# Side-chain replacements in an antibody Fv against a *Bilophila* cupin

The target was a Cupin 2 domain-containing protein from *Bilophila*.

Target sequence, possibly a single domain: MNGKRNILFVDKDAYPSLEEPELFDTLAAGAGSIRVERIVSNGQVTPEGEWYDQDLDEWVVVLEGEARLHYMDGEEVGLKKGDSLFLPKRRKHRVVYTSSPCIWLAIHADLLTPQSVVADAI

Starting Fv, numbered sequentially along each chain: VH: EVQLVESGAEVKKPGASVKVSCKASGYLFTNDLIHWVRQAPGQRLEWMGWIQFGRFYTKYSQKFQDRVTITRDTSASTAYMELSSLRSEDTAIYYCARGLGPSTDSDGSRLSAGIFYWGQGTLVTVSS VL: QSALTQPASVSGSPGQSITISCTGTSSDFGKRNYLSWFQQHPGKAPKLMLYDVSKRPSGVSSRFSGSKSGNTASLTISGLQAEDEADYYCSSLPRGYILVFGGGTKLTVL

In silico complex, binder last:
Amino acid sequence: MNGKRNILFVDKDAYPSLEEPELFDTLAAGAGSIRVERIVSNGQVTPEGEWYDQDLDEWVVVLEGEARLHYMDGEEVGLKKGDSLFLPKRRKHRVVYTSSPCIWLAIHADLLTPQSVVADAI
Amino acid sequence: EVQLVESGAEVKKPGASVKVSCKASGYLFTNDLIHWVRQAPGQRLEWMGWIQFGRFYTKYSQKFQDRVTITRDTSASTAYMELSSLRSEDTAIYYCARGLGPSTDSDGSRLSAGIFYWGQGTLVTVSS
Amino acid sequence: QSALTQPASVSGSPGQSITISCTGTSSDFGKRNYLSWFQQHPGKAPKLMLYDVSKRPSGVSSRFSGSKSGNTASLTISGLQAEDEADYYCSSLPRGYILVFGGGTKLTVL
């Protein structure tokens, strides 16, 4: 599970009827101090040879445009509008492509992993 | 591992009220449903209602709706069931139970729902 | 309140297979197949044995299996053992998330 999820997509059969409770999907959860950022890219990428290596977990979503990330271990992730991604703390990554524009919303905190959220229920 | 721990046994007189607590070890998510289910001696399971833990939404069984109130304290990871106007036939074990409410997976499809974990039960005895 | 119909009792000998039925209307089951089976030993809380008709939670023996055809769901226990002697309940979570239980089935192992 690569921590990627499009938050705008709900399967047609999954919509609640008026008699059902609303859908509540926990996209991220955590404790402690939180930082929320709106990021605007216009084609910027992480400079060659540089890697993000963050002390906090990050949950990020692309609100407009698209982007691509590379992890140092070789995994690659493409993000388009509505795609969210969980970025574990201390996992080195770099942004290798952003559209013009690319608008992001990011949350930095000590977060629960996506599997941890689901595993507690089953 | 998720565990639900209920408050201790109660002895009540007819006409009184009882409030049973149910504390979760671990994180309760906003869409989790905490159900209350009772079982009189030798009888079947009987659903009383649920609360969606992160919200005020409740659903009550028609049988109990006039006498039961289900609440929660999110900061304490605790749900409560209060049953008023007790009668001798309310003598039962009262269980809390945790299940998922409506939610979807990363593909936008419905996740499983229903009860996955039960508390140990709280005996409430109503006698003169 | 809606209820699912189960036989009051079933019995079997060690090593046999037994099946417990759970019958209701389409409305009682709902469209999403949120059908579960619970095992309850005397004096104990219920334990989840199956969910989503046929899925086993971690730690439940593969001797327990489930199915549903039309408006009848079934719990099958193969290789019956003495400790399987208990009450068994089906449940569903239909529209409005009103929880529905079956009446329970007492399984006796002879």

All structures and binding outcomes here came from computed predictions, and none was measured.

## Heavy-chain L100I+S103W

The L100I+S103W mutant was predicted to bind worse than the starting Fv, which remained the working design. Heavy-chain Leu100 had rested against target Ala121, while Ser103, also in CDR-H3, grazed target Leu23, Phe24 and Asp25. Tryptophan may have crowded that stretch, but the mutant could not be placed reliably.

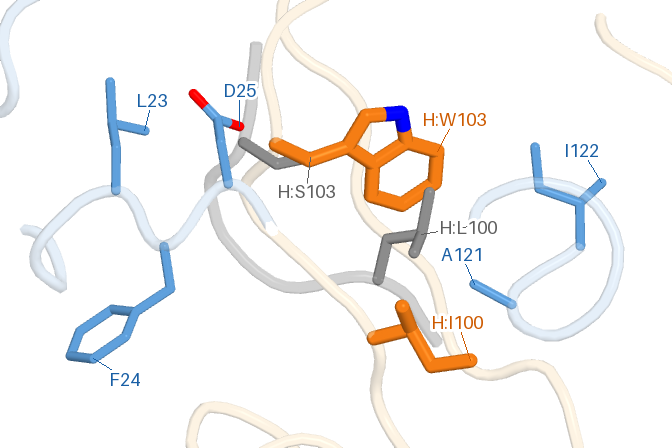
Heavy-chain L100I+S103W near target Leu23, Phe24, Asp25 and Ala121, with old side chains gray, new ones orange and target residues blue. In every panel, a dashed line is a polar contact in that particular model; the description keeps to bonds found in a majority of the models.

## Heavy-chain P102S + light-chain R32K

Predicted binding was far worse with P102S+R32K. Heavy-chain Pro102 had contacted target Pro21 and Leu23 and shared a backbone hydrogen bond with Phe24. Light-chain Arg32 had formed a salt bridge with target Glu20 and hydrogen-bonded to the backbones of Asp13 and Tyr15. No dependable complex emerged, perhaps because serine loosened the loop or lysine could not match arginine's spread of donors.

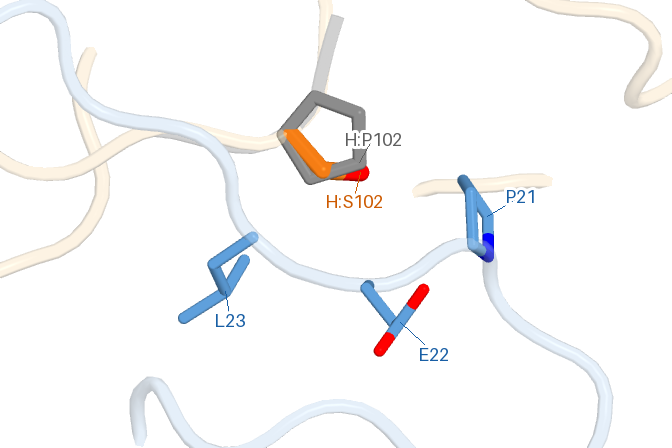
Heavy-chain P102S beside target Pro21, Glu22 and Leu23.

## Heavy-chain L100Q+D105N

L100Q+D105N left predicted binding about the same and was not kept. Heavy-chain Gln100 lost leucine's contact with target Ala121, which appeared dispensable. Heavy-chain Asn105 still bonded to target Arg5 through its backbone, an interaction needing no acidic side chain.

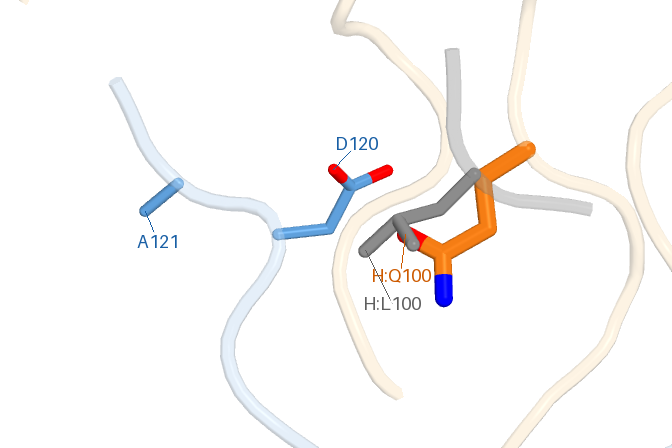
Heavy-chain L100Q near target Asp120 and Ala121.

## Heavy-chain R55Q+D107S

The R55Q+D107S mutant was predicted to bind better and became the working design. Heavy-chain position 55, in CDR-H2, still lay against target Phe24, and position 107 still only brushed target Phe9. Light-chain Arg95 gained contact with target Ser17. Neutral residues may have been easier to bury near these rings, though neither replacement was tested alone.

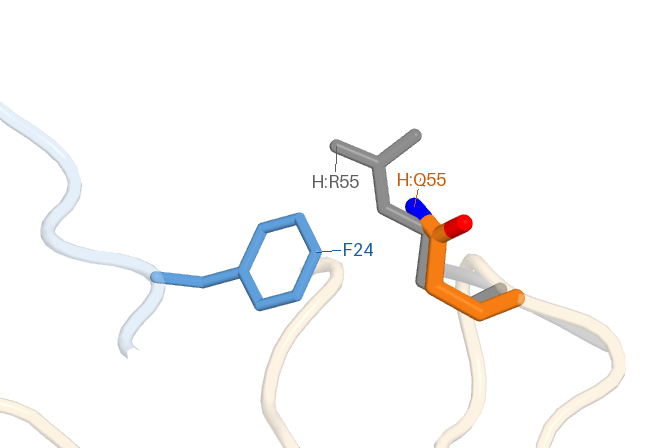
Heavy-chain R55Q beside target Phe24.

## Heavy-chain N31L+S106D

With N31L+S106D, predicted binding hardly changed, and the working design stood. In CDR-H1, Leu31 kept asparagine's packing against target Phe24 but lost the hydrogen bond to its backbone. Heavy-chain Asp106 merely skimmed target Arg5, against which serine had packed, so the opposite charges yielded no salt bridge.

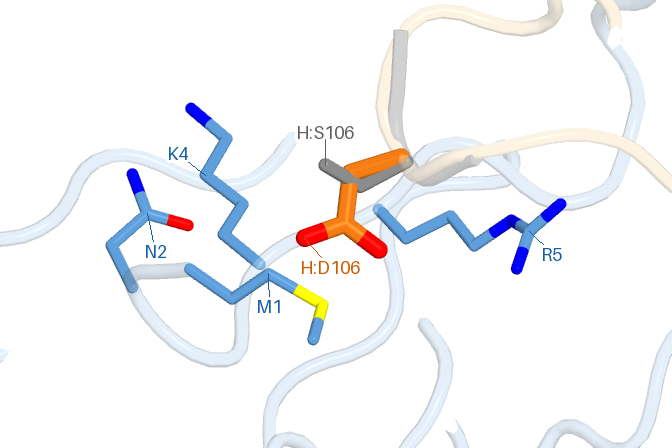
Heavy-chain S106D near target Met1, Lys4 and Arg5.

## Heavy-chain T104S+S106D

T104S+S106D was predicted to bind far worse and gave no trustworthy placement. Heavy-chain Thr104 had hydrogen-bonded to target Arg5 and Asp25 through both backbone and side chain. Since S106D had been tolerated alongside N31L, T104S was the likelier cause. Serine retained the hydroxyl but lacked the methyl group that may have oriented it beside target Leu23.

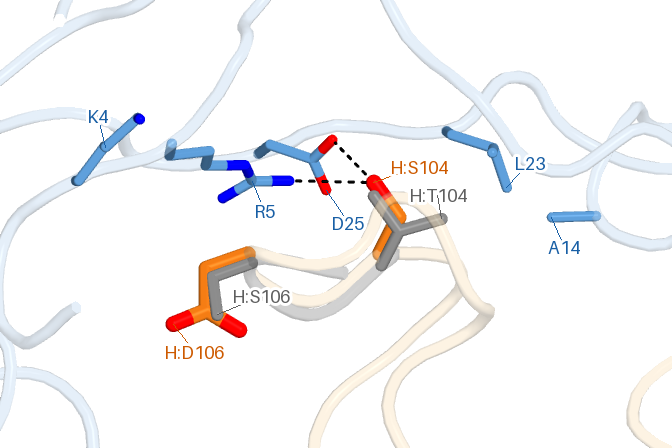
Heavy-chain T104S+S106D with target Arg5, Leu23 and Asp25.

## Heavy-chain Q52M+Y57D

The CDR-H2 pair Q52M+Y57D was predicted to bind better and was carried forward. Heavy-chain Met52 reached target Pro21 as well as Phe24, glutamine's only partner. Heavy-chain Tyr57 had already lost its initial hydrogen bond to target Glu22, and aspartate just grazed target Pro21. Methionine's nonpolar packing offered a plausible but unisolated explanation.

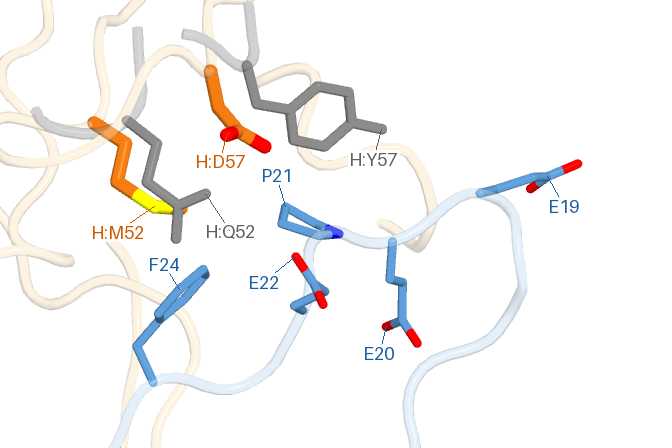
Heavy-chain Q52M+Y57D near target Pro21, Glu22 and Phe24.

## Heavy-chain D57K + light-chain L93D

Better binding was predicted for D57K+L93D, and both replacements entered the working design. Heavy-chain Lys57 settled against target Phe24, whereas aspartate had scarcely reached the target. Light-chain position 93, in CDR-L3, made no consistent contact before or after. Lysine's long chain may have suited the ring, and its charge the acidic target loop, although an indirect effect of L93D remained possible.

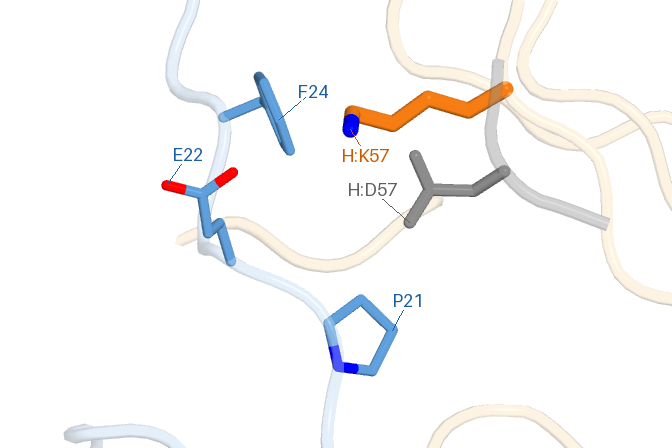
Heavy-chain D57K beside target Pro21, Glu22 and Phe24.

## Heavy-chain D32F+S103V

D32F+S103V was predicted to bind about as well as the working design and was set aside. Heavy-chain Phe32 lost aspartate's faint contact with target Val117, and heavy-chain Val103 stayed as peripheral as serine. Elsewhere, gains by heavy-chain Phe29 may have offset losses such as the hydrogen bond from heavy-chain Asn31 to target Phe24.

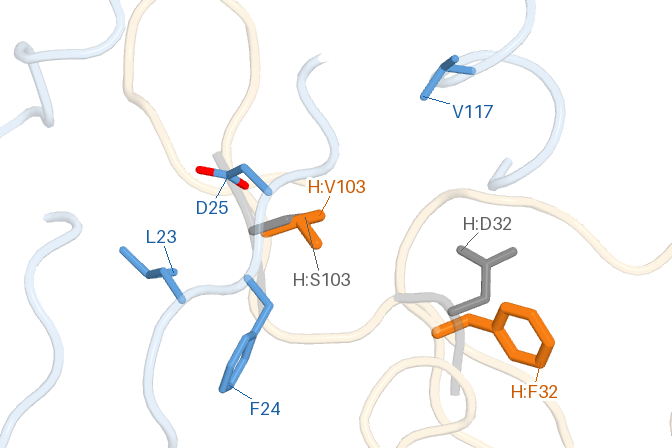
Heavy-chain D32F+S103V near target Leu23, Phe24, Asp25 and Val117.

## Heavy-chain S103V+S106Y

The S103V+S106Y mutant was predicted to bind worse. Heavy-chain Val103 remained marginal, while Tyr106 extended serine's contact with target Arg5 to Met1, Gly3, Lys4, Pro114 and Val118. Heavy-chain Lys57, however, left target Phe24. The bulky ring may have shifted the interface, though the broader contacts did not themselves explain the decline.

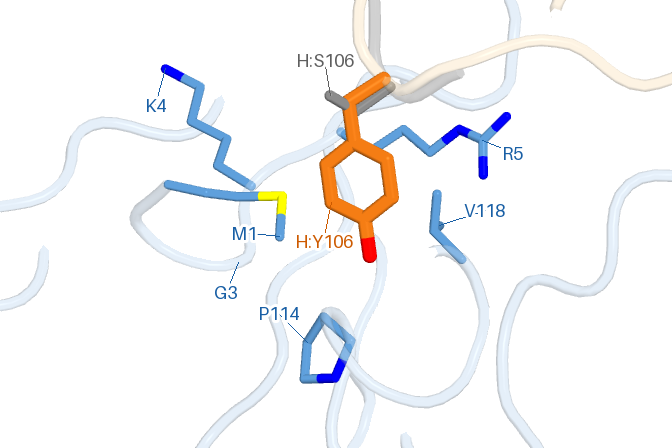
Heavy-chain S106Y among target Met1, Lys4, Arg5, Pro114 and Val118.

## Heavy-chain S103H+T104K

Far worse binding was predicted for S103H+T104K, whose position on the target was uncertain. Heavy-chain Ser103 had made only glancing contacts, whereas Thr104 had linked target Arg5 and Asp25. Lysine probably could not reproduce that compact geometry, consistent with the T104S mutant, but histidine's bulk may also have contributed.

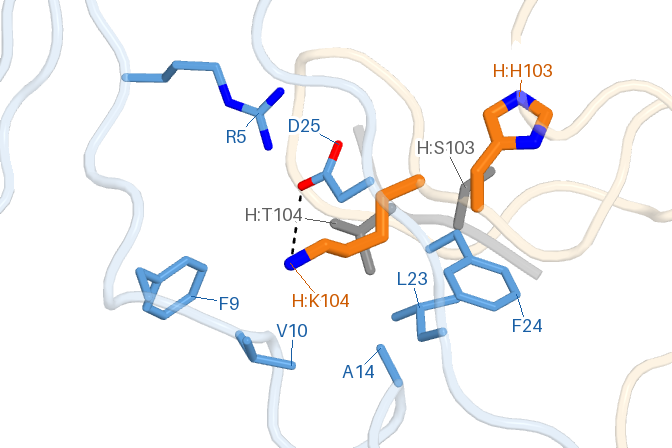
Heavy-chain S103H+T104K near target Arg5, Leu23, Phe24 and Asp25.

## Heavy-chain R110K + light-chain Y97W

R110K+Y97W was predicted to bind far worse. Heavy-chain Lys110 kept the salt bridge to target Glu20 but lost arginine's hydrogen bond to the Ala14 backbone and its packing against Leu23. Light-chain Trp97 met target Pro21 as tyrosine had. Charge alone therefore seemed insufficient at position 110, although the larger ring could have shared responsibility.

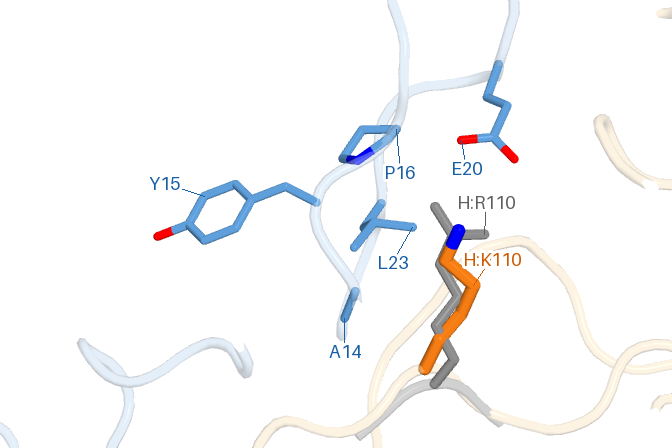
Heavy-chain R110K with target Ala14, Glu20 and Leu23.

## Heavy-chain F29R+P102I

With F29R+P102I, the Fv was predicted to bind worse. Heavy-chain Arg29 exchanged phenylalanine's packing against target Thr26 and Gln115 for contacts along Val117 to Ala119, including hydrogen bonds to the target backbone. Heavy-chain Ile102 preserved proline's contacts and added target Glu20. Heavy-chain Lys57, Arg110 and Phe116 all lost packing, suggesting a cost spread across the interface.

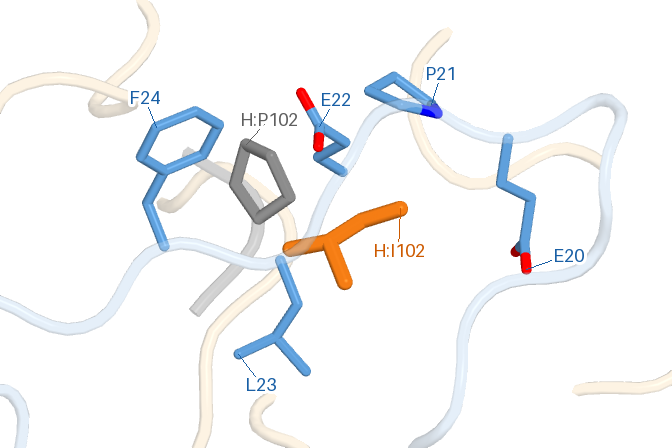
Heavy-chain P102I beside target Glu20, Pro21, Leu23 and Phe24.

## Heavy-chain G108Y+F116D

The CDR-H3 mutant G108Y+F116D was predicted to bind far worse and yielded no reliable complex. Heavy-chain Gly108 had shared a backbone hydrogen bond with target Asp11, and heavy-chain Phe116 had covered target Val118 and Ala121. Tyrosine may have obstructed the close backbone approach, or aspartate may have mismatched the nonpolar patch.

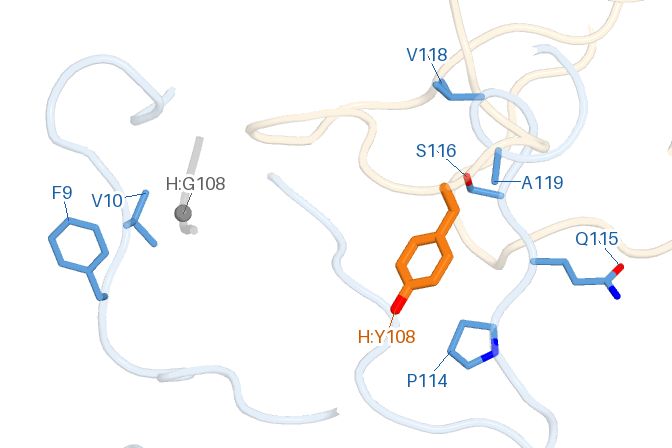
Heavy-chain G108Y, overlaid on the working design's pose, near target Phe9, Val10, Pro114 and Val118.

## Heavy-chain F116Y+Y117R

Predicted binding was essentially unchanged by F116Y+Y117R, which was not adopted. Heavy-chain Tyr116 kept contact with target Ala121 and traded Val118 for Asp120. Heavy-chain Arg117 lost tyrosine's hydrogen bond to the target Ala121 backbone and only brushed Asp120, suggesting a tolerant edge of the interface.

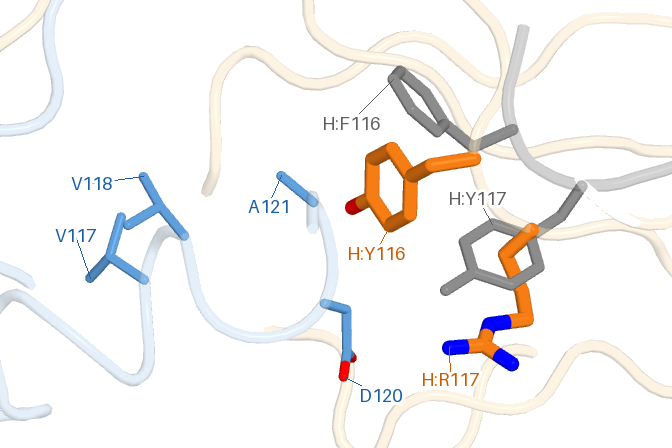
Heavy-chain F116Y+Y117R near target Val118, Asp120 and Ala121.

## Heavy-chain Q52M+R55Q+Y57K+D107S + light-chain L93D

The best design overall carried these replacements and was predicted to bind far better than the starting Fv, with moderate confidence in its modelled interface.

Final Fv: VH: EVQLVESGAEVKKPGASVKVSCKASGYLFTNDLIHWVRQAPGQRLEWMGWIMFGQFKTKYSQKFQDRVTITRDTSASTAYMELSSLRSEDTAIYYCARGLGPSTDSSGSRLSAGIFYWGQGTLVTVSS VL: QSALTQPASVSGSPGQSITISCTGTSSDFGKRNYLSWFQQHPGKAPKLMLYDVSKRPSGVSSRFSGSKSGNTASLTISGLQAEDEADYYCSSDPRGYILVFGGGTKLTVL

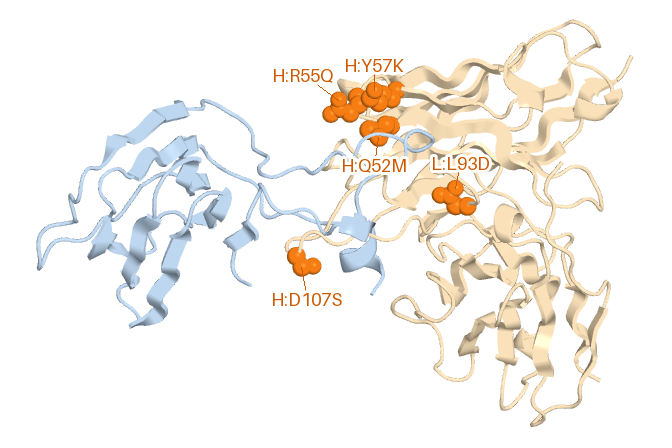
The final complex, with the target pale blue, the Fv pale orange and side chains differing from the start as orange spheres.

The predictions favored preserving the CDR-H3 core: heavy-chain Thr104 between target Arg5 and Asp25, rigid Pro102 against target Pro21 and Leu23, and small Gly108 beside target Asp11. They also favored arginine at heavy-chain 110 and light-chain 32, where it engaged both target Glu20 and the nearby backbone.

Room for predicted improvement appeared mainly around target Phe24, which ended up against the long, flexible side chains of heavy-chain Met52, Gln55 and Lys57. An aromatic residue at heavy-chain 116 seemed to suit target Ala121.

The predictions argued against lysine in place of either key arginine, serine or lysine at heavy-chain 104, and bulky rings at heavy-chain 103, 106 or 108. Because replacements came in pairs, each preference remained an inference, but neither conservative chemistry nor added contacts guaranteed that predicted binding would be preserved.